# Nanobody mutants against a DUF2116 family Zn-ribbon domain-containing protein

The target, a DUF2116 family Zn-ribbon domain-containing protein from Bacteroidota: MEKRICLFCNEAINGRSDKKFCSDLCRNAHNNKLNSNENNYVRNLILMLRKNRRILQHVLTTDKITLAKQKLLDLGFNFKYITHTQITRNGHQYNYCFEYGYMLLDSGLVLVVKKQIESEHKS

The starting nanobody, numbered sequentially along its chain: QVQLQESGGGLVQAGGSLRLSCAVSGSISSLNFLDWYRQAPGKQRELVASLINGEFTIYADSVKGRFTITRDNAKNTVYLQMNSLKPEDTAVYYCHALRIEYDPDPRIYDYWGQGTQVTVSS

Here is the predicted structure of the unmutated complex.
Amino acid sequence: MEKRICLFCNEAINGRSDKKFCSDLCRNAHNNKLNSNENNYVRNLILMLRKNRRILQHVLTTDKITLAKQKLLDLGFNFKYITHTQITRNGHQYNYCFEYGYMLLDSGLVLVVKKQIESEHKS
Amino acid sequence: QVQLQESGGGLVQAGGSLRLSCAVSGSISSLNFLDWYRQAPGKQRELVASLINGEFTIYADSVKGRFTITRDNAKNTVYLQMNSLKPEDTAVYYCHALRIEYDPDPRIYDYWGQGTQVTVSS
Repeated sequence: MEKRICLFCNEAINGRSDKKFCSDLCRNAHNNKLNSNENNYVRNLILMLRKNRRILQHVLTTDKITLAKQKLLDLGFNFKYITHTQITRNGHQYNYCFEYGYMLLDSGLVLVVKKQIESEHKS
Repeated sequence: QVQLQESGGGLVQAGGSLRLSCAVSGSISSLNFLDWYRQAPGKQRELVASLINGEFTIYADSVKGRFTITRDNAKNTVYLQMNSLKPEDTAVYYCHALRIEYDPDPRIYDYWGQGTQVTVSS
């Protein structure tokens, strides 16, 4: 009469000898715990990039806008999260969150732009 | 020249509501950003709500679902509706506007009101 212990909650298990969890809830929670940190990291990164993209999208009136870097920070923009950079012929670096980007200017200003997304399909 | 004047501040009990108004002297439609900031004693001024290009709103996490920024172009006025007020909302609230011109070069014009006190009692 050995007591078997649930791998997640440590309560006694009733039933078949090969049962490792006392319920489907405990089995699912155990599996979710094993994967949760990696999934949370990737999901949070995507959410930060999408938030940055949305801020740039909505501050943009036409082709470009210049505003204070502090204004983007106030709106919740996080300068740590970009998808990629591009350097123009003149050596200017644009930092992109998907199709929206910015260039740091002198005196704490930022130029915000939209780049047309190039097709990845080639026939 | 744009001038901003806040009104509607005061003392309110926790859980109550208050509506702030900001009268804009000048063309409200030329302003790229219409904002409310607040500053509590001993703290840095923080953005509370922003109305961007007349259409998109952003709120600080601490006020989401409780505060609403709106504007009335006919009255040249910006509003902040504050519901479910908490003692932590006690601060001087400032109306702020930002106009951006591109001709001949980019110029950024900040306009600040004088502020209105909001005090939320427990």

All structures and binding effects described here were computed rather than observed.

## F33L/S50E

F33L/S50E was predicted to bind far more weakly than the starting design, the initial running best. The binder's Phe33, in CDR1, had packed against target Val59, Leu67 and Lys71, while Ser50 in CDR2 only grazed target Lys71 and Leu75. The mutant could not be placed reliably, so any explanation is inference: leucine may have underfilled the ring's space, or glutamate crowded a partly nonpolar surface.

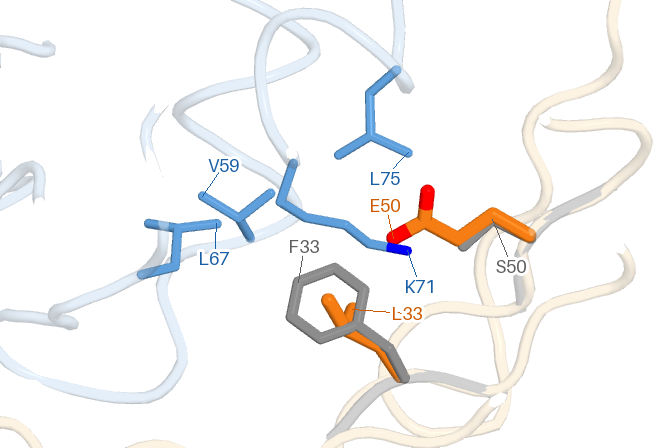
F33L/S50E overlaid on the earlier pose, with old side chains gray, new ones orange, and target Val59, Leu67, Lys71 and Leu75 blue. Here and below, any dashes link polar atoms that lie close in one sampled model; a bond that most other predictions lack is treated as absent in the text.

## I100V/Y102L

I100V/Y102L underperformed the running best in silico. In CDR3, Ile100 and Tyr102 had both rested on target Ile65, a strand residue, and Tyr102 had hydrogen-bonded to the backbone of target Lys64, Ile65 and Thr66. No dependable pose emerged, but valine is shorter than isoleucine and leucine's side chain cannot hydrogen-bond, so both packing and polar contacts may have suffered.

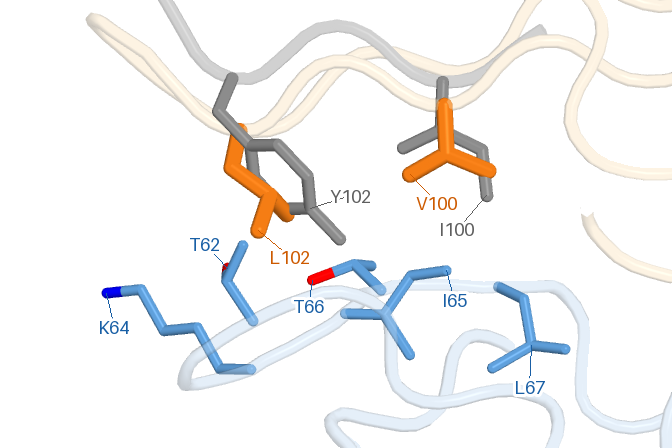
I100V/Y102L on the earlier pose, beside target Lys64, Ile65 and Thr66.

## I52F/Y102W

The predicted effect of I52F/Y102W was strongly negative. Ile52 in CDR2 had leaned on Leu75 in a target helix, while Tyr102 met the strand. Both replacements are bulkier and may have been hard to accommodate, though the uncertain pose left this unconfirmed.

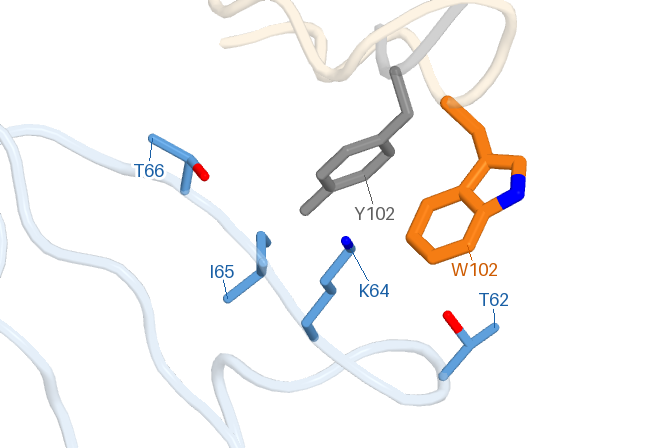
Y102W on the earlier pose, near target Lys64, Ile65 and Thr66.

## F33Q/S50V/Y102V

F33Q/S50V/Y102V fell far below the running best in silico and had no trustworthy pose. Glutamine put a polar group where Phe33 had covered target Val59 and Leu67, while the valines removed hydroxyls at binder positions 50 and 102. Their separate costs could not be told apart.

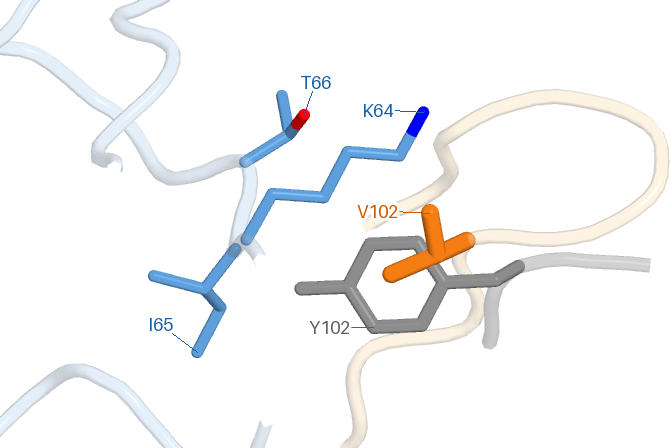
Y102V on the earlier pose, facing target Lys64, Ile65 and Thr66.

## N53R/Y102G

Much weaker binding was predicted for N53R/Y102G. Asn53 in CDR2 had hydrogen-bonded to the backbone of target His58, a short-range contact that a long arginine might not reproduce. Glycine left no side chain at binder position 102 to meet target Ile65. The mutant's own contacts remained unresolved.

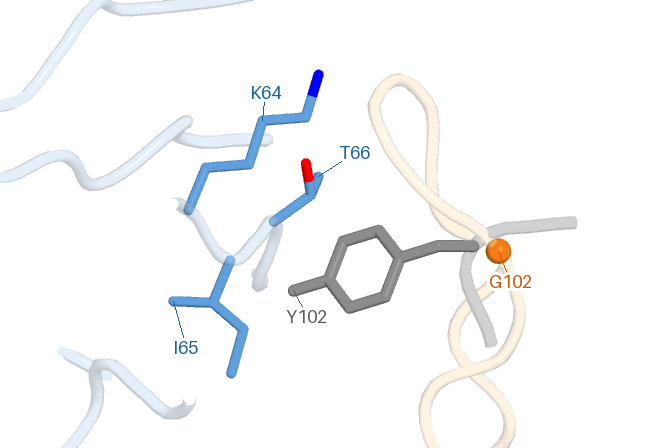
Y102G on the earlier pose, alongside target Lys64, Ile65 and Thr66.

## S50N/Y102N

S50N/Y102N underperformed heavily in silico, with no convincing placement. Asparagine can hydrogen-bond to a backbone, but it may have been too short to replace Tyr102 along the target strand. At binder position 50, it added bulk where serine had only brushed target Lys71 and Leu75.

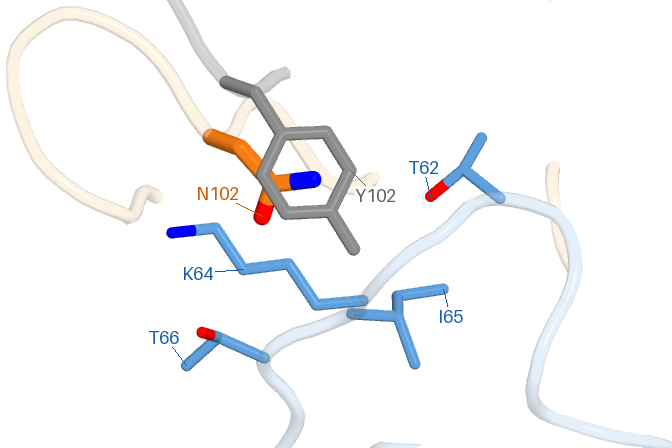
Y102N with target Thr62, Lys64, Ile65 and Thr66.

## F56N/Y102K

For F56N/Y102K, the predicted effect was large and negative. Phe56 in CDR2 had lain against Arg54 and His58 on a target helix, side chains that pair well with an aromatic face. Asparagine offers little of that surface, and the lysine at binder position 102 might have been repelled by target Lys64. Neither idea could be checked without a reliable pose.

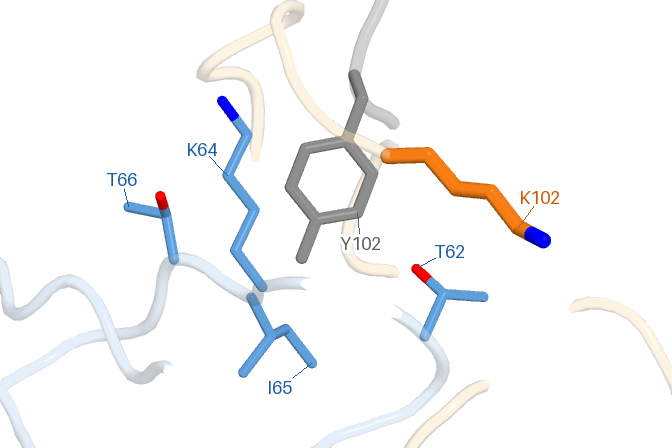
Y102K on the earlier pose, close to target Lys64, Ile65 and Thr66.

## F33E/Y102S

F33E/Y102S was predicted to bind much more weakly, and its placement was uncertain. Glutamate might in principle have paired with target Lys71, but it also brought charge to the nonpolar patch that Phe33 had covered. Serine kept a hydroxyl at binder position 102, with little of tyrosine's reach.

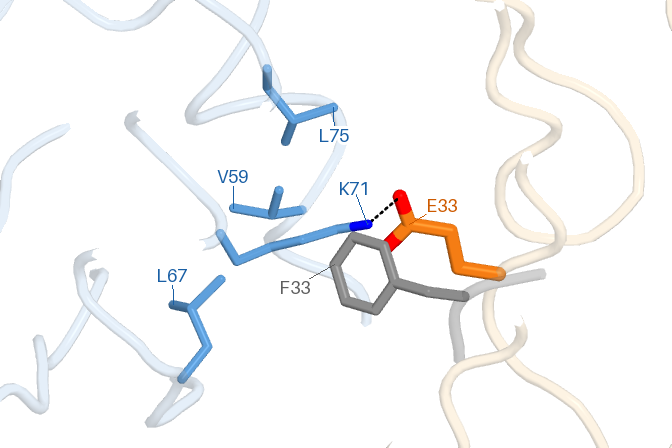
F33E among target Val59, Leu67, Lys71 and Leu75.

## F56S/I58R/I100R

In silico, F56S/I58R/I100R underperformed by a wide margin. The binder's Ile58, in CDR2, had packed on target Leu75, Ile100 on target Ile65, and Phe56 on target Arg54 and His58. No credible pose remained, plausibly because the mutations removed a ring and set charges against hydrophobic partners.

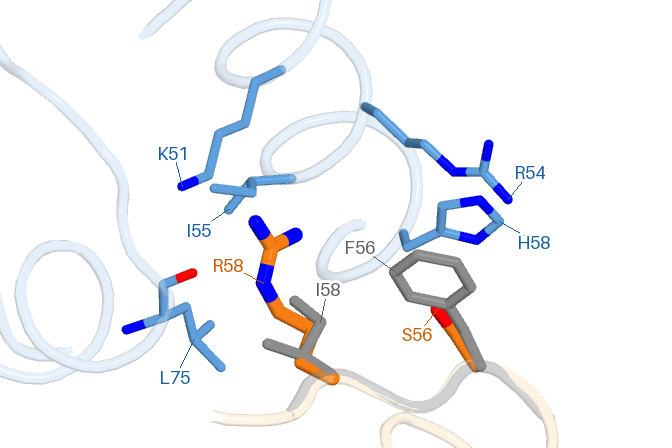
F56S and I58R on the earlier pose, with target Arg54, His58 and Leu75.

## D35Y/I58L

D35Y/I58L had a sharply negative predicted effect. Asp35 in CDR1 had formed a salt bridge with target Lys71, which neutral tyrosine cannot make. That loss seemed a likelier cause than the conservative isoleucine-to-leucine swap beside target Leu75, but the mutations came together and the pose was unreliable.

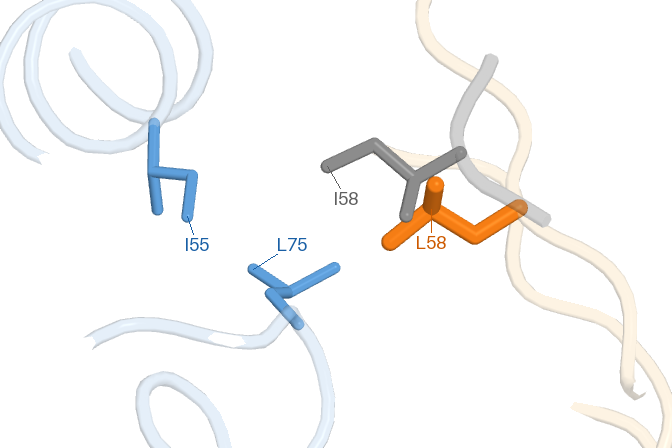
I58L next to target Ile55 and Leu75.

## F33M/Y102F/P106K

Predicted binding was far weaker for F33M/Y102F/P106K, which could not be positioned with confidence. Methionine lacks the flat face Phe33 had presented to target Val59 and Leu67, and phenylalanine lacks Tyr102's hydroxyl. Pro106 had scarcely reached target Thr66, but replacing it may have loosened CDR3.

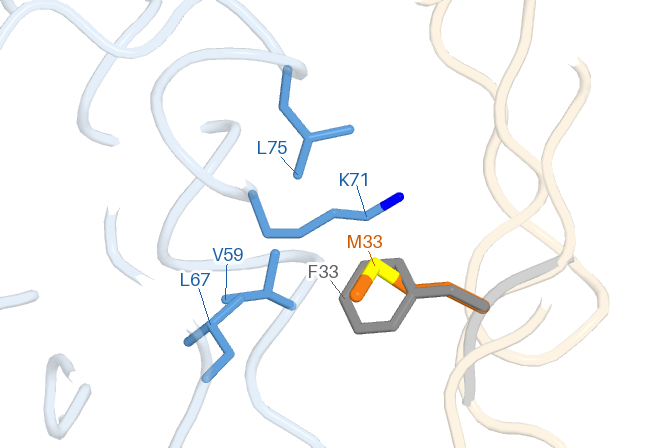
F33M on the earlier pose, against target Val59, Leu67, Lys71 and Leu75.

## L98E/Y102Q

L98E/Y102Q greatly underperformed the running best in silico. Leu98 in CDR3 had packed against target Lys71, already the partner of the binder's Asp35, so another acid there may have been unwelcome. Glutamine exchanged Tyr102's ring for a flexible amide. With the pose unsettled, neither mutation could be singled out.

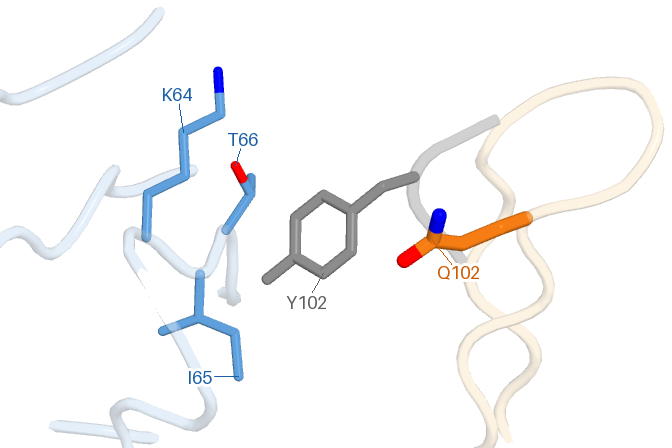
Y102Q on the earlier pose, by target Lys64, Ile65 and Thr66.

## S50Y/F56S/Y102S

S50Y/F56S/Y102S was expected to bind far more weakly and yielded no firm pose. The serines removed the rings that had met target Arg54 and His58 on the helix and Ile65 on the strand. Tyrosine at binder position 50 added a large group near target Lys71 and Leu75, where room may have been limited.

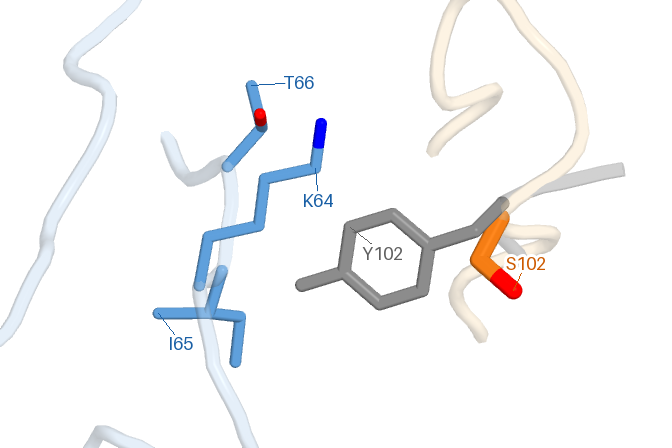
Y102S on the earlier pose, opposite target Lys64, Ile65 and Thr66.

## Y102Q/P104G

Y102Q/P104G was predicted to bind far more tightly and became the running best. Gln102 packed on target Ile65 and Thr66 and hydrogen-bonded to the Thr66 backbone, without tyrosine's bonds to the Lys64 and Ile65 backbone. Binder position 104 made no lasting contact as either proline or glycine. In CDR2, Ile52 gained packing on target Val59, and Asn53 a hydrogen bond to that residue's backbone.

Glycine may have freed CDR3 to settle against the strand. Since Y102Q had also been present in L98E/Y102Q, the contrast suggested that Gly104 helped, that Glu98 hurt, or both.

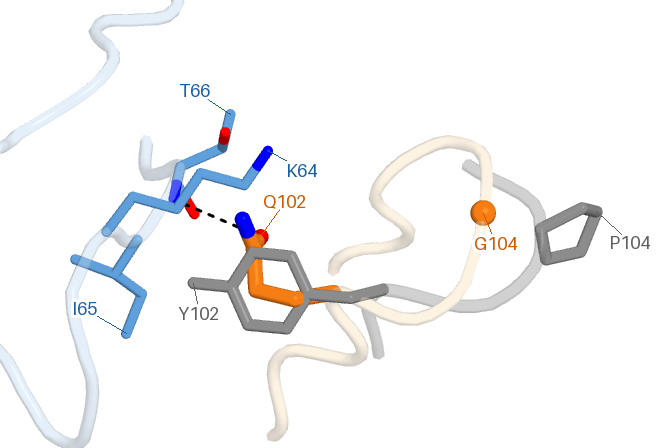
Y102Q/P104G with target Lys64, Ile65 and Thr66.

## L31F/I58V/R107K

L31F/I58V/R107K outperformed the running best in silico and replaced it, keeping Gln102 and Gly104. The binder's Val58 packed on target Leu75, as isoleucine had, while position 31 in CDR1 and position 107 in CDR3 had no stable target contact before or after. Phe33 now also reached target Leu75, and Asn53 lost its bond to the target Val59 backbone. The smaller valine may have let the hydrophobic cluster settle, but no mutation could be credited alone.

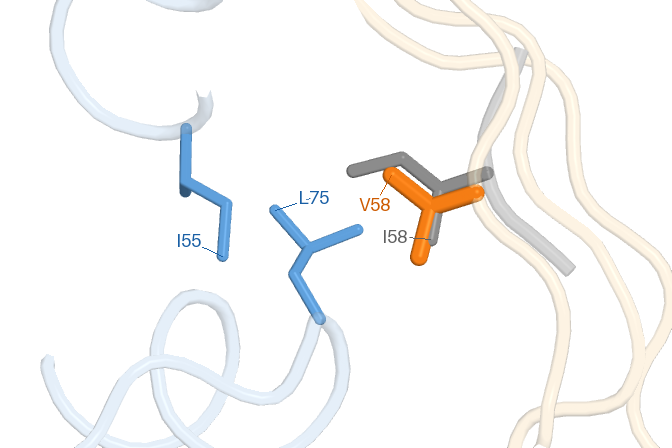
I58V beside target Ile55 and Leu75.

## E55R/T57I/D105T

The predicted effect of E55R/T57I/D105T was about neutral, and it was not carried forward. Arg55 in CDR2 hydrogen-bonded to the backbone of target Leu60, where glutamate had made no persistent contact. Binder positions 57 and 105 still lacked steady partners. Asn53 regained its bond to the target Val59 backbone, but Phe33 lost target Leu75, so the gains and the loss may have cancelled.

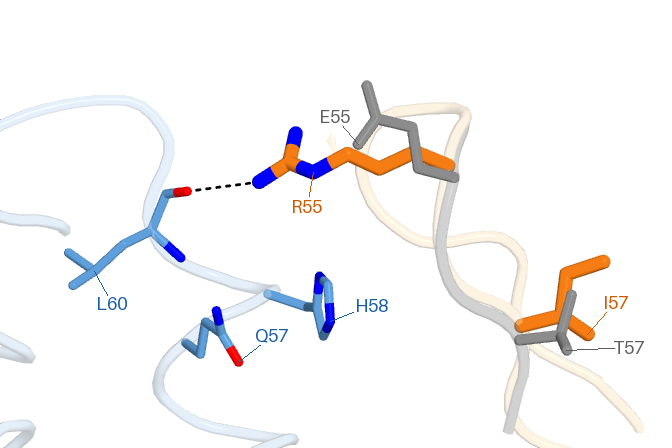
E55R and T57I near target Gln57, His58 and Leu60.

## E101L/Q102I/K107R

E101L/Q102I/K107R was predicted to bind much more weakly than the running best, with no secure pose. In that design, Gln102 had packed along target Lys64, Ile65 and Thr66, hydrogen-bonding to both the backbone and the side chain of Thr66. Isoleucine's side chain can make neither bond. This was a plausible cause, as the binder's Glu101 and Lys107 had no steady contacts, though changing them could have altered the loop.

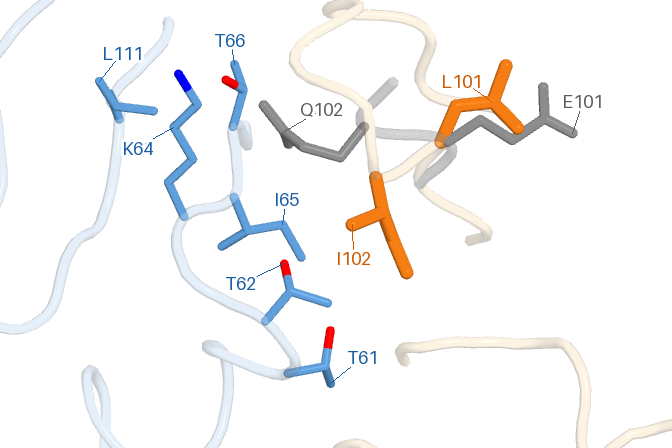
E101L and Q102I with target Lys64, Ile65, Thr66 and Leu111.

## F56D/H96Y/P106Q

F56D/H96Y/P106Q underperformed severely in silico and could not be placed reliably. Aspartate offered a charge to target Arg54 but gave up Phe56's packing on it and on target His58. His96 in CDR3 had only skimmed target Lys71, so tyrosine may have crowded that spot. Glutamine replaced the rigid Pro106, which in the running best rested on target Thr66.

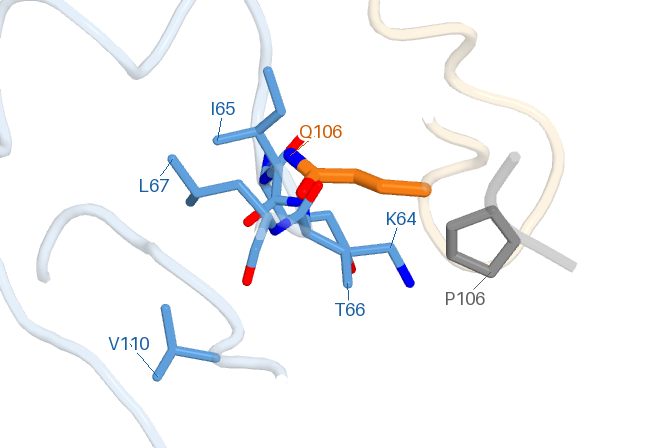
P106Q on the earlier pose, near target Ile65, Thr66 and Leu67.

## The overall best design

The overall best combined Y102Q/P104G with L31F/I58V/R107K. It had a confidently modelled interface and was predicted to bind far more tightly than the start.

Its sequence: QVQLQESGGGLVQAGGSLRLSCAVSGSISSFNFLDWYRQAPGKQRELVASLINGEFTVYADSVKGRFTITRDNAKNTVYLQMNSLKPEDTAVYYCHALRIEQDGDPKIYDYWGQGTQVTVSS

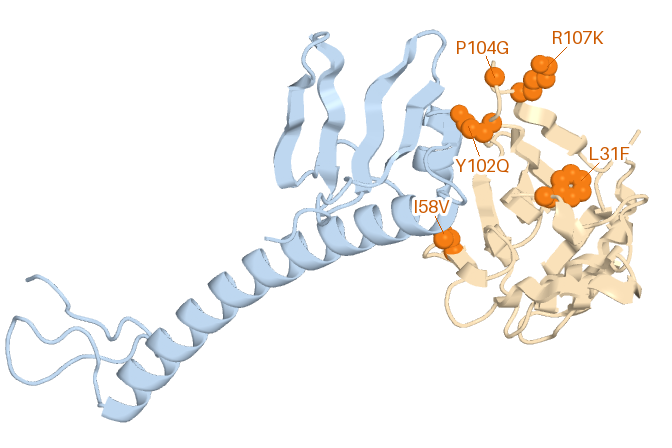
The final complex, with the target pale blue, the binder pale orange and side chains that differ from the start as orange spheres.

## What this target wants from a binder

The predictions favored hydrophobic cover over target Val59, Leu67 and Leu75, supplied by the binder's Phe33, Leu47, Ile52, Val58 and Ile108. Beside that patch, they favored an acid at binder position 35 for target Lys71, with framework Tyr37 hydrogen-bonding to target Lys71 and Asp74. In CDR2, aromatic Phe56 covered target Arg54 and His58, while the small, polar Asn53 bonded to the His58 backbone.

Along the target strand, the preferred CDR3 placed hydrophobic Ile100 on Ile65 and Pro106 on Thr66. Binder position 102 did best with a long, neutral side chain able to hydrogen-bond: glutamine, accompanied by Gly104.

The predictions argued against losing the rings at binder positions 33 and 56, removing the salt bridge, enlarging Ser50, adding charge at hydrophobic contacts, or making position 102 short or purely nonpolar. Every mutant carried several mutations, so these preferences are inferences from combinations.